Client: What surface does this binder cover?

Consultant: A patch of strands and adjoining loops on a bacterial allene-oxide cyclase, where aromatic and other nonpolar side chains lie among acidic ones. All structures and outcomes here come from computation, not experiment.

Client: The target sequence is: MRKASLMCAVLASAALVGCGDENGAPAPDTKRVTIELVEHVVNESLTDHPPMGDSAGDVLTFANQLFNKENTTQVGTDQGYCLRVDVGKSFECTWTAFLADGQITVNGPFFDTKESTLSITGGTGAYAEADGYMELGFRDTPMGTVEYDFVYQVILPY

The starting minibinder, 66 residues long, is: MDKILTTSDGMTFTESDLMRFLDENPDADEDDFIAYLKEQGFYVAPYIVHLKRYGRQALEIWRARQ

Folding the sequences together gives this model.
């Protein structure tokens, strides 16, 4: 009894150590899925608010194609928007990926000159209750072509 | 003539325009190219990384032809 009480008091910062340990995140509560896509920019529009040129409040809207990692086969589409919030630095964006088995939404920054990481804010179908993040990278492309690497690190309930 | 950049307001920059820029500015780098596009009135912000890479690719091609 004294050892048990002392151990609970010492670790229990913690009077809840036993409860905390039982509520620790066991591996079977979630699964992780990596989805690697290439976005082809094919349909995008700028609403340039005064003052004309790059200024806060400008809106980029888009509806683009999503290809497989090998960049050979279209596997979906996306749509969304970016708001210019920090001139010279970043936009704030949200968009939906439409895949064969469901949708994934993201929200976060698009940086002018470096890679971006966006939060997964949810999904539908196979991606219902999705959490995690998406890494946005830049592709080396032929002149006149804009493509991005989208790497989704999806966390799903079992 | 291949288009390199078309802004949402319809402004267009082509491969020929890029080669002319380099002929006139043989010491230019990709940052000089971005500055030039801004001076010409292009909305470059969403495309800065791609435009820098296009400028670097174009410099390589242009120099190989000299």
């Amino acid at each position: 009894m004294r050892k048990a009480s002392l151990m609970c008091a010492v670790l229990a910062s913690a009077a809840l150590v036993g409860c905390g340990d039982e509520n620790g995140a066991p591996a079977p509560d979630t699964k992780r899925v990596t989805i690697e896509l290439v976005e082809h920019v094919v349909n995008e529009s700028l609403t340039d608010h005064p003052p004309m040129g790059d200024s806060a409040g400008d809106v980029l809207t888009f509806a683009n194609q999503l290809f497989n990692k090998e960049n050979t086969t279209q596997v979906g589409t996306d749509q969304g928007y970016c708001l210019r919030v920090d001139v010279g630095k970043s936009f704030e964006c949200t968009w939906t990926a439409f895949l064969a088995d469901g949708q994934i939404t993201v929200n976060g920054p698009f940086f002018d000159t470096k890679e971006s990481t966006l939060s997964i804010t949810g999904g539908t179908g196979a991606y219902a209750e999705a959490d995690g993040y998406m890494e946005l990278g830049f592709r080396d492309t032929p002149m006149g072509t804009v493509e991005y690497d989208f790497v989704y690190q999806v966390i799903l309930p079992y | 003539m291949d288009k390199i950049l078309t802004t949402s307001d319809g402004m267009t920059f082509t491969e020929s325009d890029l080669m002319r820029f380099l002929d006139e500015n043989p010491d230019a780098d990709e940052d000089d190219f971005i500055a030039y596009l801004k001076e010409q009135g292009f909305y470059v912000a969403p495309y800065i990384v791609h435009l820098k890479r296009y400028g670097r690719q174009a410099l390589e091609i242009w120099r190989a032809r000299q």

We begin in the binder's third helix, where Y54 touches target M143 and G144 and hydrogen-bonds to the T145 backbone. Does Y54->L strengthen the predicted hold?

Consultant: No, predicted binding stays roughly where it was. Leucine keeps only the M143 contact, suggesting the hydrogen bond is dispensable here. The starting design remains the current lead.

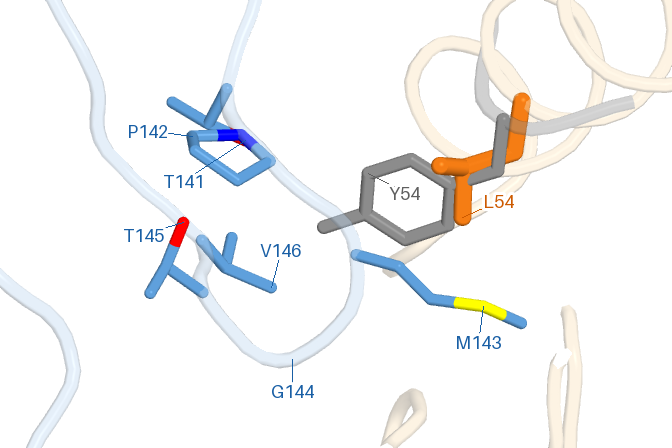
Y54->L near target M143 and T145, with the old side chain gray, the new orange and target residues blue. Each close-up shows one of several predicted models, with close polar atoms joined by dashes; some don't hold up in repeat predictions, and the text doesn't count them.

Client: Binder loop residue Y43 touches target L46, D48, G53, D54 and D58, hydrogen-bonding to D58; binder A58 grazes target M143. Does Y43->M/A58->Y retain, exceed or fall short of the current lead's modelled binding?

Consultant: It falls far short in the prediction. Y58 rests against M143, while methionine loses D48, D54 and the hydrogen bond. Those losses may explain it, though the mutations aren't separated.

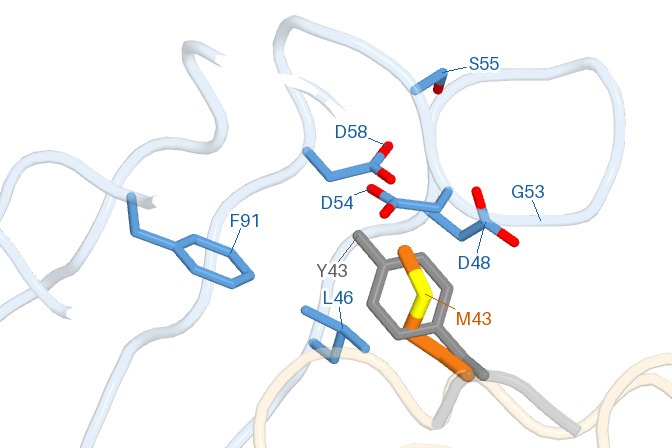
Y43->M near target L46, D48 and D58.

Client: At that same tyrosine, is predicted binding better after Y43->H alone?

Consultant: No, it's worse. Histidine keeps the bond to target D58 but no longer packs against it or D48. Tyrosine's larger ring probably matters too.

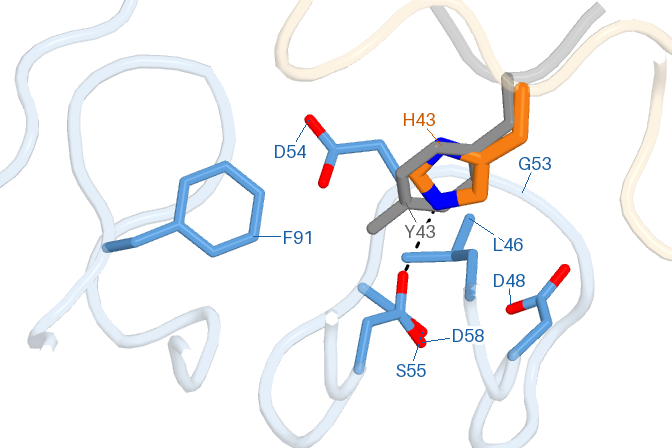
Y43->H near target L46, D54 and D58.

Client: Binder loop residue A45 rests on target F91. Frankly, is A45->G good or bad news?

Consultant: Bad news: computed binding suffers. Glycine loses F91 and only brushes target D54, R84 and D112. Removing the methyl likely costs a nonpolar contact and loosens the loop.

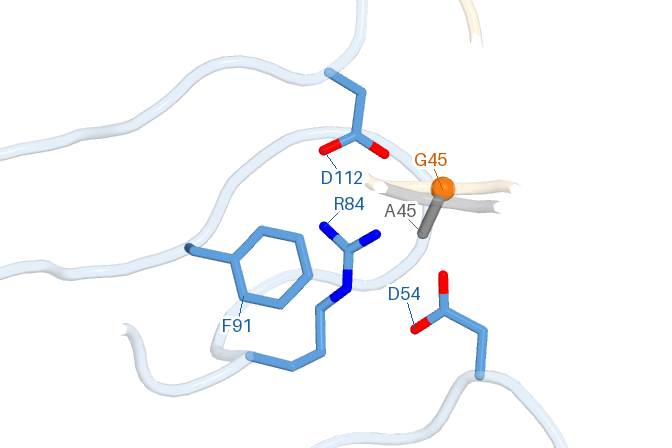
A45->G near target F91 and R84.

Client: Binder Y47, in the loop, touches and hydrogen-bonds to target E44. Binder H50, in helix three, meets target F138, V146 and Y148 and bonds to the E147 backbone. Would Y47->F/H50->E be expected to bind better or worse?

Consultant: Worse than the current lead. Both new residues touch only V146, and both hydrogen bonds disappear. Glutamate's charge probably suits this nonpolar patch poorly, but either mutation could be responsible.

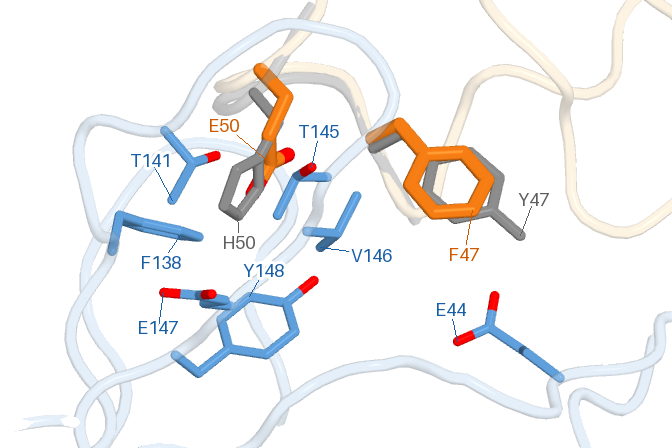
Y47->F/H50->E near target E44, F138 and V146.

Client: Binder loop residue P46 sits against target L60, and its backbone bonds to target Y148. Does P46->L strengthen the modelled grip?

Consultant: No, predicted binding gets far weaker. The variant cannot be placed reliably, so its contacts are unknown. Proline's rigid ring may shape this loop.

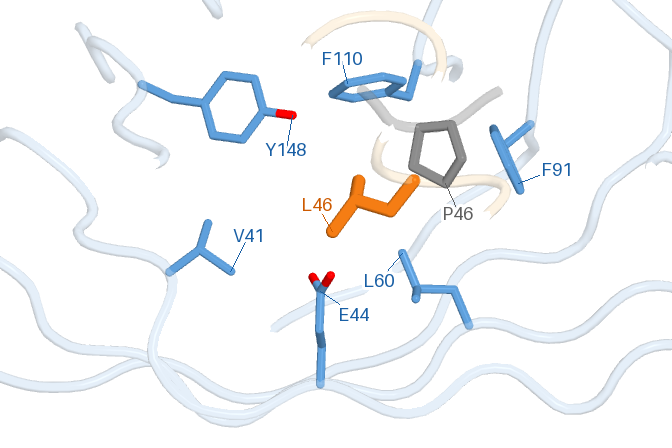
P46->L near target L60, F91 and Y148.

Client: Back at the alanine touching target F91, does A45->P retain, exceed or fall short of the current lead's predicted binding?

Consultant: It falls far short, with no dependable bound arrangement. Since glycine also fares poorly, this position may need a small side chain with ordinary backbone geometry.

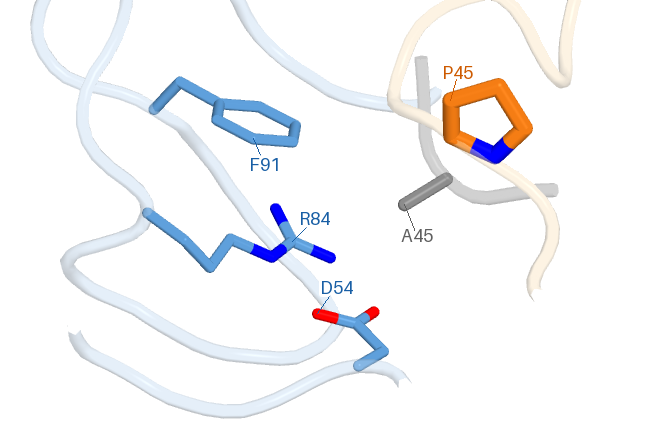
A45->P laid onto the earlier design's pose, near target R84 and F91.

Client: And at the proline against target L60, is computed binding better after P46->M?

Consultant: No, far worse, and the placement is again uncertain. Two nonpolar replacements now suggest that greasiness cannot substitute for proline's shape.

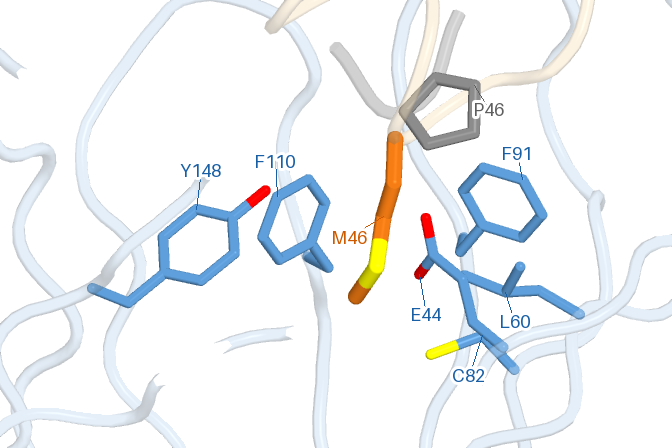
P46->M near target L60, F110 and Y148.

Client: Binder H50 faces target F138, V146 and Y148. One turn along, binder R53 touches target F138, salt-bridges to D140 and bonds to the F138 and R139 backbones. Is H50->F/R53->N good or bad news?

Consultant: Good news: predicted binding rises, and this becomes the current lead. F50 nestles against target F138, V146, E147 and Y148, while N53 only skims R139 and D140. Binder S8 gains a backbone bond with target L46, though binder P46 loses its bond to Y148. Better nonpolar packing plausibly outweighs the lost polar links, but neither mutation is tested alone.

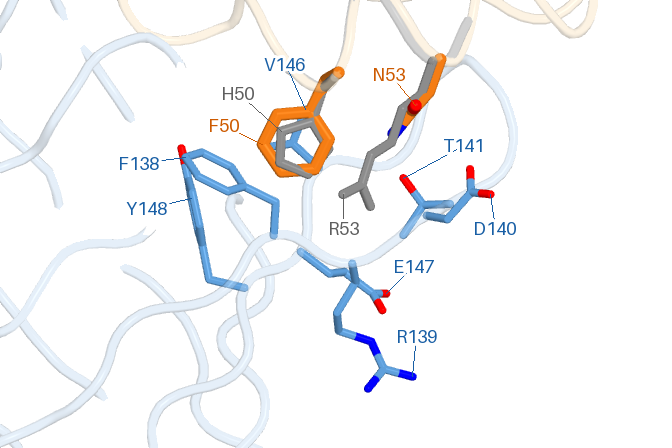
H50->F/R53->N near target F138, D140 and Y148.

Client: Binder T14, in strand two, grazes target M143. Binder Y54 now touches target P142 and M143 and bonds to the T145 backbone. Would T14->S/Y54->I be predicted to bind better or worse?

Consultant: Worse than the current lead. S14 makes no lasting contact, and I54 keeps only M143. Leucine lost the same bond harmlessly, so the cause may be isoleucine's branching in a helix, the serine or the changed background.

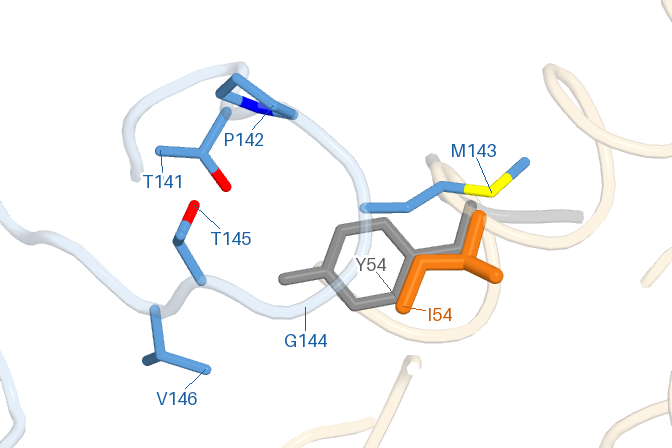
Y54->I near target P142, M143 and T145.

Client: Binder F13, also in strand two, leans on target M143. Does F13->Y strengthen the computed hold?

Consultant: No, predicted binding gets far weaker, with no trustworthy placement to explain why. The added hydroxyl might disturb tight nonpolar packing.

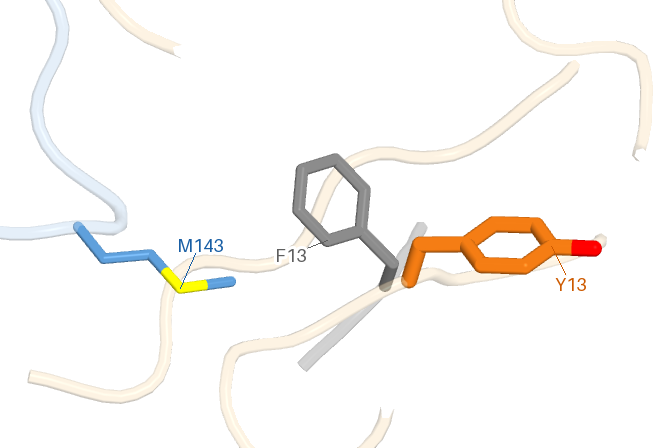
F13->Y laid onto the earlier design's pose, near target M143.

Client: Binder G55, in helix three, has no consistent target contact. Does G55->F retain, exceed or fall short of the current lead's modelled binding?

Consultant: It exceeds it, and joins H50->F/R53->N in the current lead. F55 has no consistent contact either, so the effect looks indirect, perhaps through a steadier helix. Binder I4, P46 and Y47 gain contacts with target M143, F91 and E44 respectively, while binder L5 and S8 lose some.

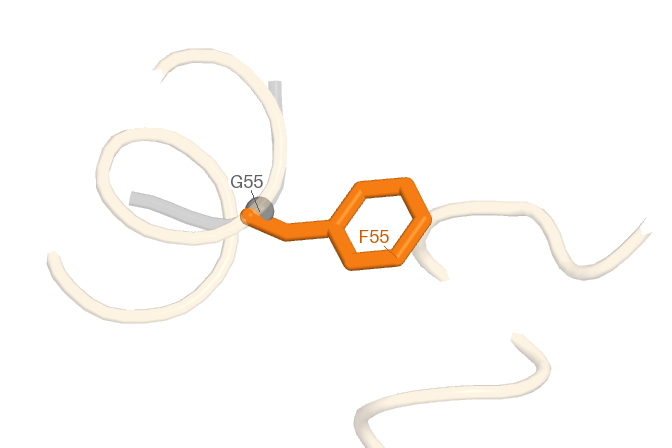
G55->F, with no target residue close enough to draw.

Client: Binder E15, in helix one, touches target M143, and binder Y43 still bonds to target D58. Is predicted binding better after E15->D/Y43->F?

Consultant: No, far worse. D15 keeps M143. F43 touches target L46, D54 and F91 but loses D48, G53 and D58. The missing hydroxyl is the likelier cause, although aspartate may contribute.

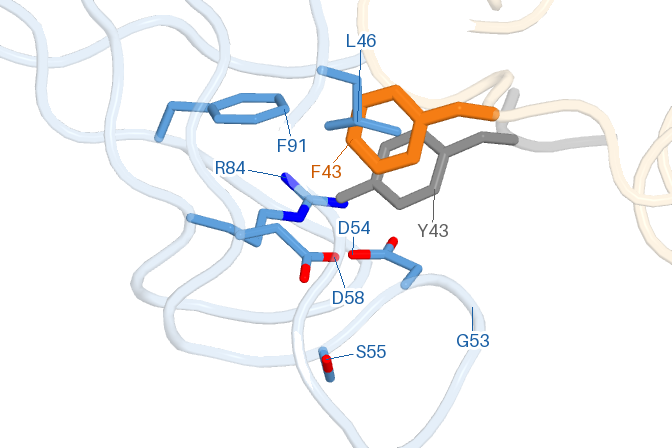
Y43->F near target L46, D58 and F91.

Client: Binder F50 lies against target F138, V146, E147 and Y148. Plainly put, is F50->L good or bad news?

Consultant: Bad news: modelled binding suffers. Leucine keeps only V146 and Y148, and seems too small to span the patch.

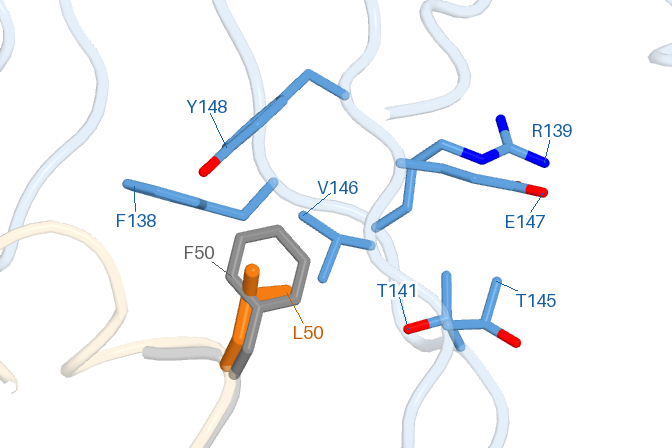
F50->L near target F138, V146 and Y148.

Client: On that same patch, would F50->W be expected to bind better or worse?

Consultant: Worse than the current lead. Tryptophan adds a hydrogen bond to target T141 but loses E147. Binder Y54 also loses a bond to the target G144 backbone, and binder A58 leaves target M143. The bulkier ring may nudge the helix away from that loop.

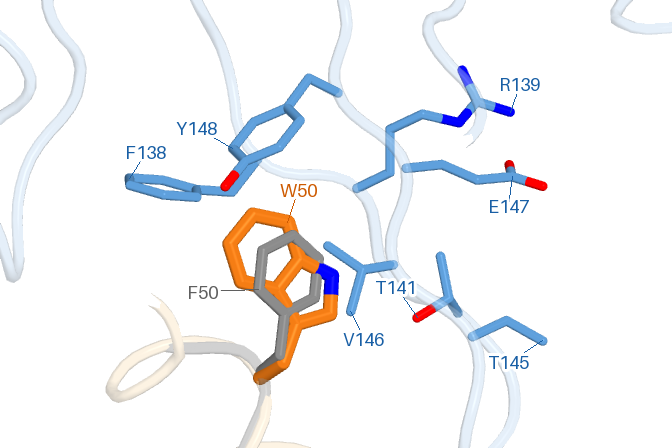
F50->W near target F138, T141 and Y148.

Client: With binder A45 on target F91 and binder F50 on the same patch, does A45->G/F50->Y strengthen the predicted hold?

Consultant: No, computed binding gets far weaker. Glycine again loses F91. Y50 bonds to the target R139 and E147 backbones, but binder Y54 and A58 suffer the same losses as with tryptophan. A45->G already hurt alone, so tyrosine's share is unclear.

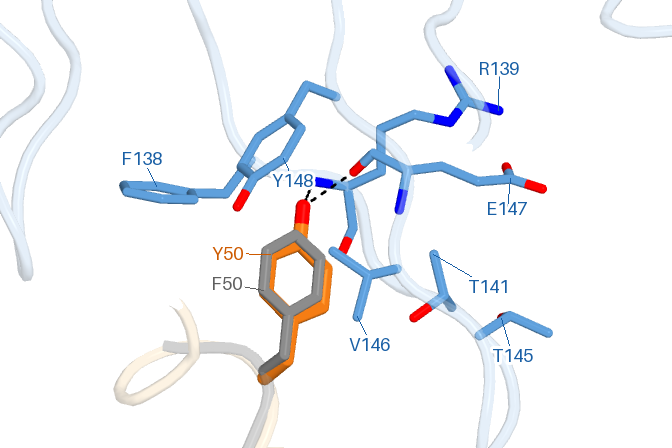
F50->Y near target F138, R139 and E147.

Client: Which design comes out best overall?

Consultant: H50->F/R53->N/G55->F, predicted to bind far better than the start, with a confidently modelled interface. Its sequence is: MDKILTTSDGMTFTESDLMRFLDENPDADEDDFIAYLKEQGFYVAPYIVFLKNYFRQALEIWRARQ

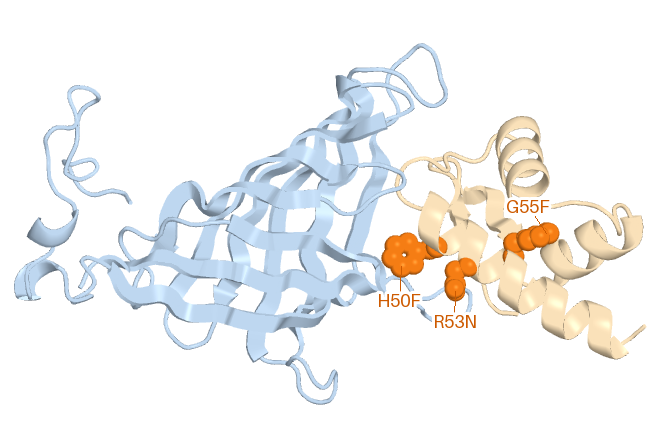
The final complex, with the target pale blue, the binder pale orange and side chains differing from the start as orange spheres.

Client: So what does this target want from a binder?

Consultant: The predictions favor a binder loop with tyrosine at 43, offering both a broad ring and a hydroxyl for target D58, alanine at 45 against target F91, and proline at 46 against target L60. In helix three they favor phenylalanine at 50 over leucine or tryptophan for the patch around target F138 and Y148. Alongside it, the salt bridge from binder position 53 appears expendable. Phenylalanine beats glycine at 55, probably by supporting the binder itself.

The best design also keeps Y47 on target E44 and Y54 on the target loop around M143, though leucine at 54 is tolerated in the starting design. The predictions argue against replacing binder Y43, A45 or P46, adding a hydroxyl to binder F13, or trading snug packing at 50 for extra hydrogen bonds.